Biochemist: This site poses a mixed chemical problem. The target offers the exposed edge of a β-strand, which wants backbone hydrogen bonds, next to helices that mix basic, polar and small nonpolar side chains. One small binder has to satisfy both. The target is a polyketide cyclase/dehydrase and lipid transport family protein from Frankia, and the binder is a 74-residue minibinder.
Target sequence: MLDTTLEASLTIPRPPADVHAFMTTPDNWAAASPLTESIRGENTDRPATLGTTFVDVLRLGEAAMTVEVEWTVTRDEPGITWQIATDPPASSDPADGRVHVTLTYAYADSPLGTGSTLLTRVVRATYPGSAPLPLAYRDTFTNQAAANHFLAAMRDTMLARPRGMSTAIPRQG
Starting binder sequence: MRVRFDADSDDPEVRLALELLREFIQQTVPFLAEQPADMTSRRRVVTDDGTEYTATVSGSPGDGDVDVTFRVRR
How does the starting design approach the site?

Structural biologist: Binder strand 1, around residues 39 to 46, lines up along target strand residues D3 to S9. Binder helix 1 lies against target helix residues such as Q144 and N148, with F24 and F31 supplying nonpolar surface. The poses and the effect of every mutation are inferred from how a structure prediction model rates the interface; none of it is measured.

Biochemist: Begin on binder strand 1. R44Y would impair recognition of the target. True?

Structural biologist: True, recognition is predicted to be impaired, so the parent sequence stays as it is. The binder's R44 pairs backbone to backbone with target T5 and adds a side-chain hydrogen bond to it. Y44 can't be placed with confidence. Tyrosine lacks arginine's positive charge, which may be part of the cost.

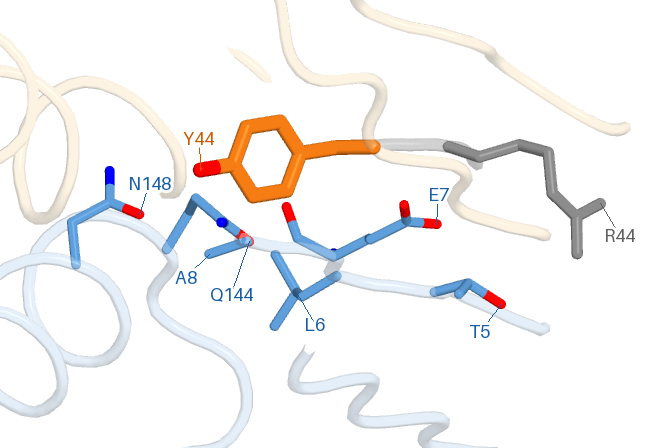
R44Y in close-up, with the variant laid onto the earlier design's pose: old side chain gray, new one orange, and target residues including T5, L6 and E7 blue. The close-ups each come from a single predicted structure, whose polar contacts are dashed; some don't hold up in repeat predictions, and the text doesn't count them.

Biochemist: Now the loop between the helix and that strand. Does P36W enhance binding of the binder to the target?

Structural biologist: No, binding is predicted to be essentially unaltered, and the parent sequence is kept. P36 rests against target R155, whereas W36 finds no lasting contact. Elsewhere, binder E19 gains a salt bridge with target R138 and binder R43 packs against T142, while binder Q35 loses its hydrogen bond to R155. These gains and losses may roughly cancel.

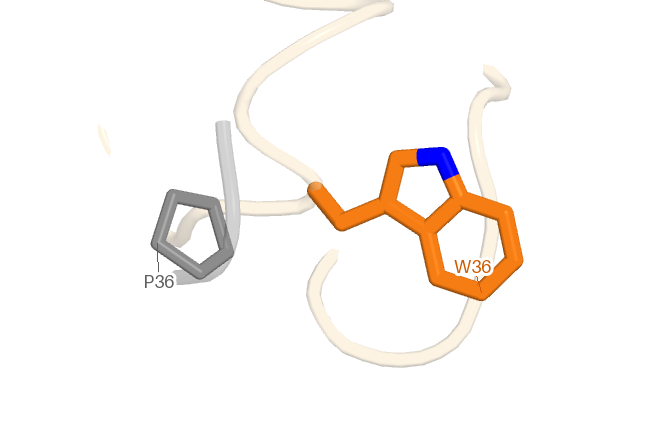
P36W in close-up, with the old binder laid onto the new pose; no target residue is close enough to be drawn.

Biochemist: Same position, much smaller side chain. Tell me whether P36T gains or loses affinity for the target.

Structural biologist: Neither; predicted affinity is about the same, and the parent sequence stands. T36 only grazes target R155, and binder S41 loses its hydrogen bond to target Q144. With tryptophan and threonine both close to neutral, the proline's packing on R155 probably contributes little.

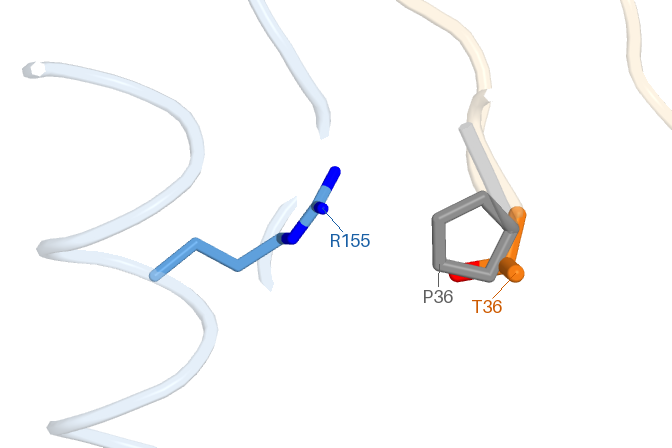
P36T in close-up, with target residue R155 drawn.

Biochemist: Back to the strand. Does R42I leave the binding affinity intact?

Structural biologist: No, affinity is predicted to drop, and the mutation is not carried forward. In the parent sequence, R42 pairs with target E7 through the backbone and also forms a salt bridge with it. I42 has no confidently predicted position. Isoleucine is uncharged and can't form that salt bridge, a likely reason for the loss.

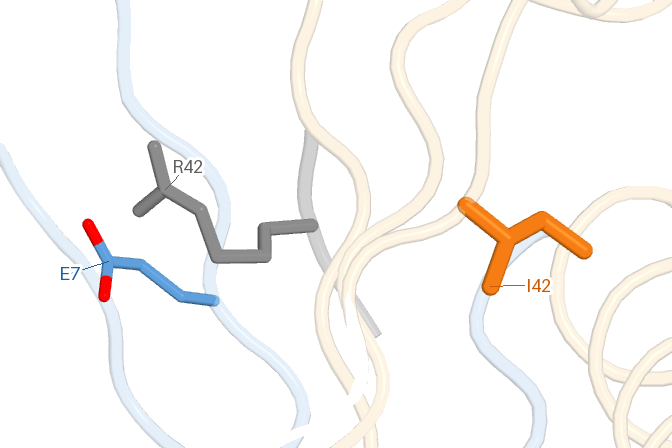
R42I in close-up, with the variant laid onto the earlier design's pose and target residue E7 drawn.

Biochemist: Two mutations together on helix 1: L20Y and T28H. Is this variant a poorer binder of the target than the parent sequence?

Structural biologist: Yes, it is predicted to be a poorer binder, so the parent sequence is unchanged. L20 makes only slight contact with target D139, while T28 hydrogen-bonds to target N148. Neither Y20 nor H28 is placed confidently. Losing the N148 bond may matter, but this round can't divide the blame between the two.

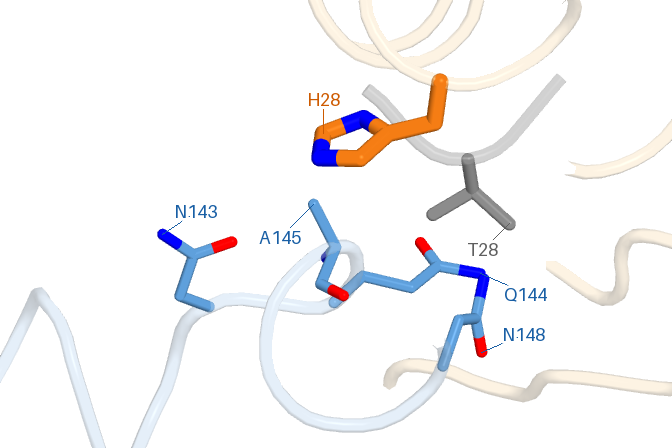
T28H in close-up, with target residues N143, Q144, A145 and N148 drawn.

Biochemist: Beyond the strand, in a loop: D48V would impair recognition of the target. True?

Structural biologist: Not true; recognition is predicted to stay about steady, though the parent sequence is retained. D48 hydrogen-bonds to the backbone of target M1, and V48 makes no lasting contact. The whole pose shifts. Binder S41 now bonds to target S9 and R42 packs on A8, but Q35 loses R155, and M39 loses its packing on N148 and L151. New contacts may be making up for old ones.

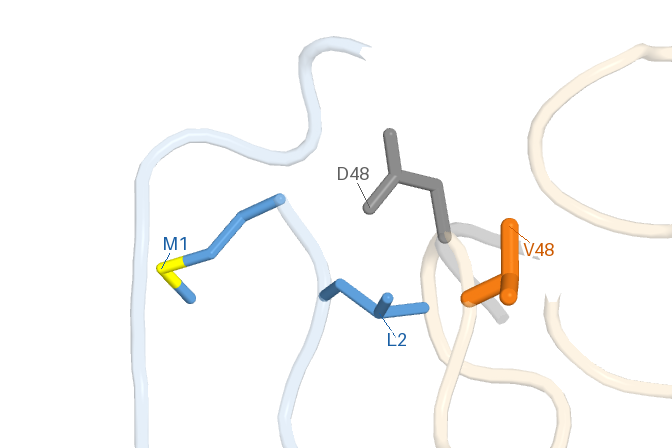
D48V in close-up, with target residues M1 and L2 drawn.

Biochemist: Position 41 sits mid-strand. Does S41T enhance binding of the binder to the target?

Structural biologist: No, binding is predicted to be much the same, and the parent sequence is kept. S41 hydrogen-bonds to target Q144 and N148. T41 gives up both and packs on target A8 instead, while binder R43 gains packing on T142. The extra nonpolar contact perhaps offsets the lost polar ones.

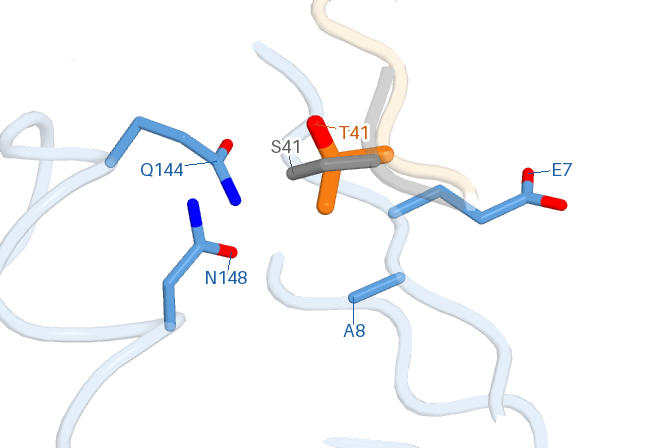
S41T in close-up, with target residues E7, A8, Q144 and N148 drawn.

Biochemist: Now a loop far along the chain. Tell me whether V66P gains or loses affinity for the target.

Structural biologist: It is predicted to gain affinity, and it joins the parent sequence. Neither V66 nor P66 holds a contact with the target, so any benefit must be indirect. In the new pose, binder E23 forms a salt bridge with target R138, and binder D38 packs on T11 and hydrogen-bonds to its backbone. The contacts don't show how residue 66 brings this about.

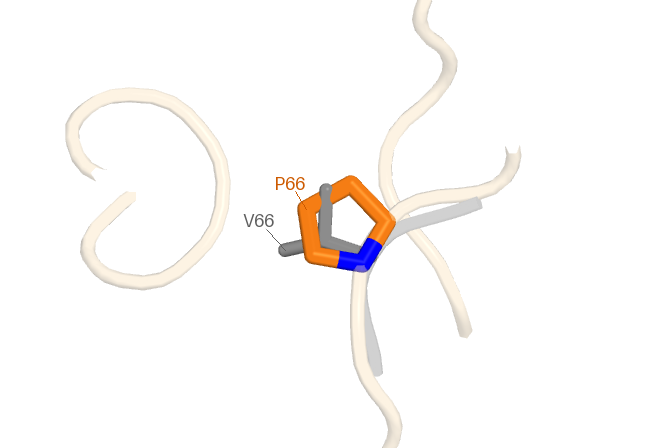
V66P in close-up; no target residue is close enough to be drawn.

Biochemist: With P66 in place, take the start of strand 1. Does D38I leave the binding affinity intact?

Structural biologist: No, affinity is predicted to drop, so D38 remains in the parent sequence. I38 keeps a backbone-to-backbone hydrogen bond with target T11 but loses the aspartate side chain's bond to T11's backbone. Binder A37 gains packing on R155, while Q35 loses its hydrogen bond there. A bulky, nonpolar side chain seems a poor fit here.

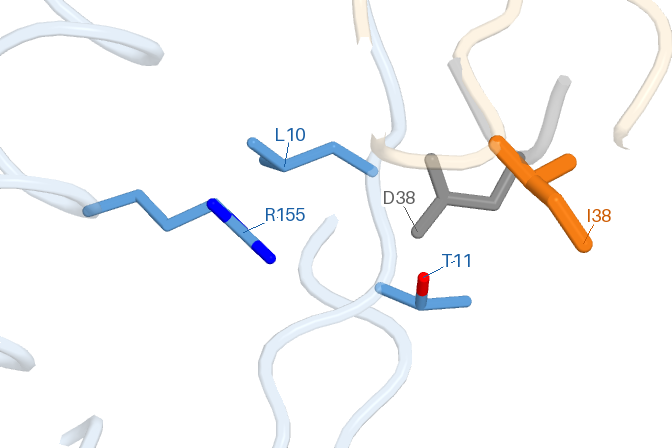
D38I in close-up, with target residues L10, T11 and R155 drawn.

Biochemist: Two strand mutations together: S41N and R44S. Is this variant a poorer binder of the target than the parent sequence?

Structural biologist: Yes, a poorer binder by prediction, and neither mutation is kept. N41 hydrogen-bonds to target Q144 and N148 and packs on Q144. S44 still pairs through its backbone with T5. The listed contacts look sound, so they don't explain the decline, and the pair leaves open which mutation is responsible.

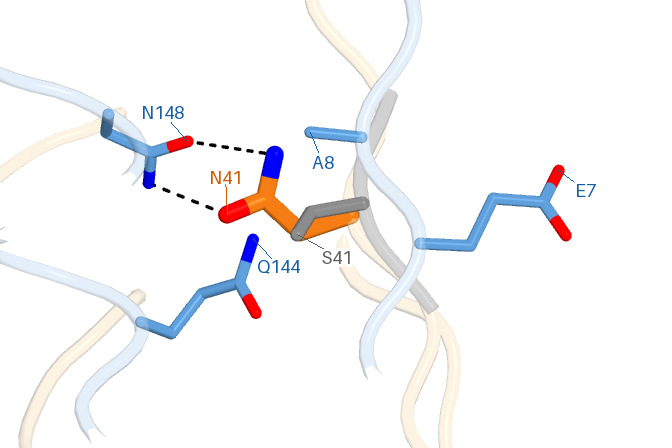
S41N in close-up, with target residues E7, A8, Q144 and N148 drawn.

Biochemist: One mutation on the helix and one on the strand: Q27H and R43A. The pair would impair recognition of the target. True?

Structural biologist: Not true; recognition is predicted to improve, and both enter the parent sequence. Q27 only brushes target N143, Q144 and A145, whereas H27 packs on A145. R43 packs on L6 and T142 and bonds to T142's backbone; A43 merely grazes T5 and L6. Histidine's new packing may outweigh what the arginine gives up, but the two effects aren't separated.

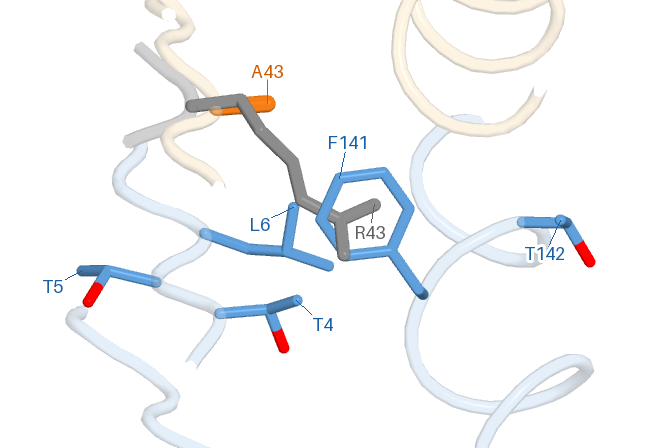
R43A in close-up, with target residues T4, T5, L6, F141 and T142 drawn.

Biochemist: Another pair, on the helix and the following loop: E23Y and Q35E. Does this variant enhance binding of the binder to the target?

Structural biologist: No, binding is predicted to be roughly unaltered, and the parent sequence stays. E23 forms a salt bridge with target R138; Y23 packs on N143 instead. Q35 hydrogen-bonds to target R155, and E35 turns that into a salt bridge. Binder E19 also loses its salt bridge with R138, and F31 its packing on A152. One charge pairing gained for two lost may come close to balancing, given the new packing.

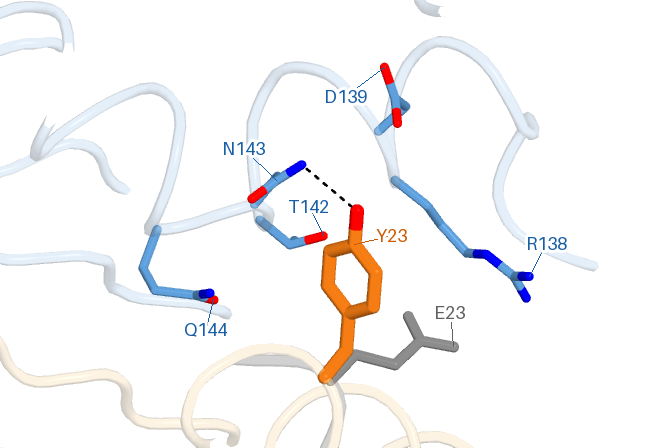
E23Y in close-up, with target residues including R138, D139 and N143 drawn.

Biochemist: Both on helix 1: E13K and L21F. Tell me whether this variant gains or loses affinity for the target.

Structural biologist: It is predicted to lose affinity, by a large margin, and the parent sequence is untouched. E13 packs on target L2, while K13 packs on M1. Residue 21 has no lasting target contact as either leucine or phenylalanine. Such small contact changes don't account for so large a loss, and the two mutations can't be told apart.

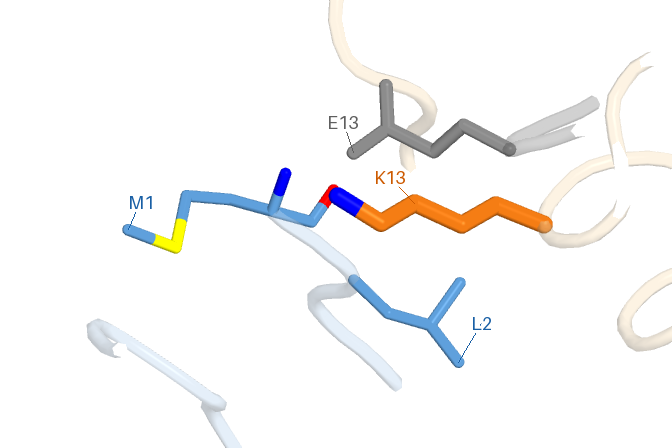
E13K in close-up, with target residues M1 and L2 drawn.

Biochemist: Return to S41N, this time alone, with H27, A43 and P66 present. Does it leave the binding affinity intact?

Structural biologist: No, affinity is predicted to increase, and N41 joins the parent sequence. S41 hydrogen-bonds to target Q144 and N148. N41 keeps both bonds and adds packing on A8 and Q144. Asparagine is larger yet still polar, which plausibly suits this spot. Since S41N fares well alone, R44S becomes the likelier culprit in the earlier pair, although the background has changed since then.

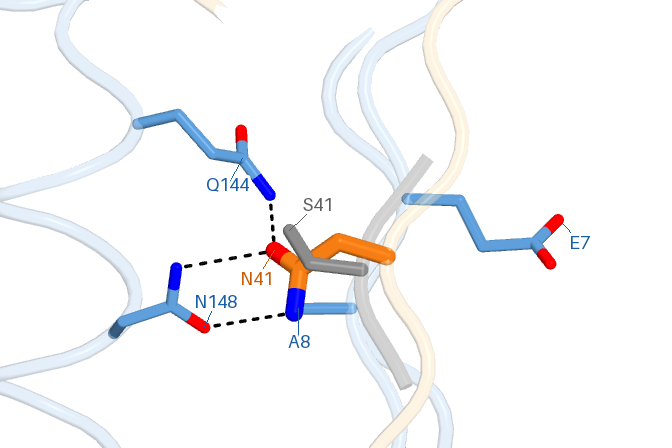
S41N in close-up, with target residues E7, A8, Q144 and N148 drawn.

Biochemist: And position 38 again, with a small polar side chain. Is D38S a poorer binder of the target than the parent sequence?

Structural biologist: No, it is predicted to be a better binder, and it is carried forward. D38 packs on target T11, while S38 has no lasting contact. The gains lie on the helix: binder L16 and L20 pack on R138, and H27 packs on Q144. Binder T40 loses its backbone pairing with S9. Serine's small size may let the binder settle differently, but the contacts don't prove it.

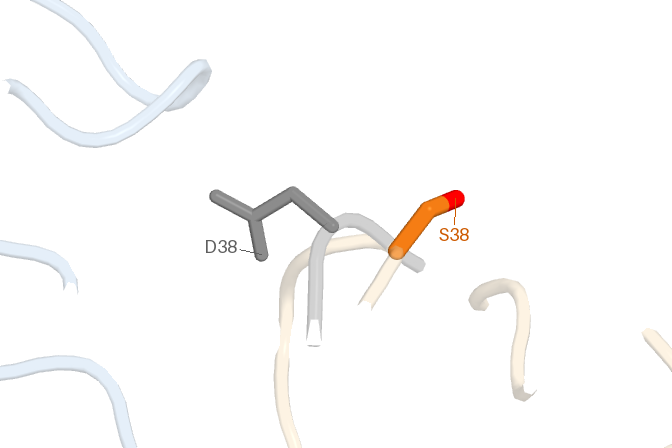
D38S in close-up, with the old binder laid onto the new pose; no target residue is close enough to be drawn.

Biochemist: So which sequence stands as the overall best?

Structural biologist: The one carrying Q27H, D38S, S41N, R43A and V66P. It is predicted to be far better than the starting design, with a confidently modelled interface, though whether it really binds is unknown.
Best binder sequence: MRVRFDADSDDPEVRLALELLREFIQHTVPFLAEQPASMTNRARVVTDDGTEYTATVSGSPGDGDPDVTFRVRR

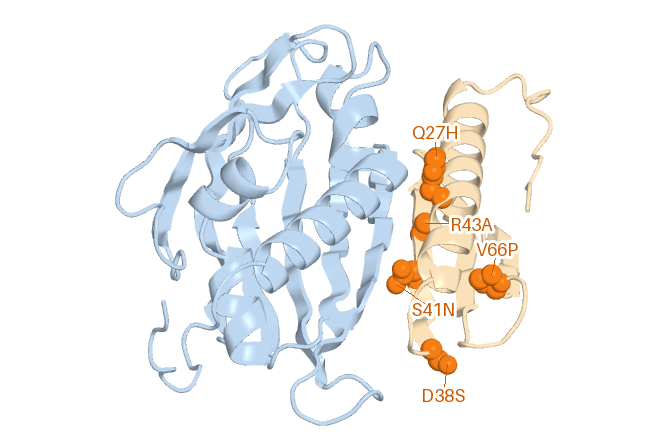
The whole complex, with the target pale blue, the binder pale orange, and the side chains that differ from the start shown as orange spheres.

Biochemist: What, then, does this target want from a binder?

Structural biologist: The predictions favor a strand that pairs with the target's edge: binder R42 with E7, R44 with T5, and V46 with D3. Keep arginine at 42 and 44. Isoleucine at 42 and tyrosine at 44 both do worse, and serine at 44 is suspect, though it was tried only alongside S41N. At 41, asparagine is favored for combining packing with polar contacts to the target; threonine is merely neutral. At 38, small and polar is favored over bulky and nonpolar.

Biochemist: And the helix?

Structural biologist: Nonpolar side chains at L16, L20, F24 and F31 cover target residues including L2, L6, L10 and the flank of R138. Acidic E19 and E23 suit R138's positive charge, though E23Y with Q35E comes out about even, so E23 may not be essential. Histidine at 27 and alanine at 43 are favored as a pair, without separate credit. Positions 36 and 48 tolerate the changes tried. P66 helps without touching the target, so distant loops deserve attention too. Avoid combining E13K with L21F, or L20Y with T28H; which member of each pair does the harm remains open.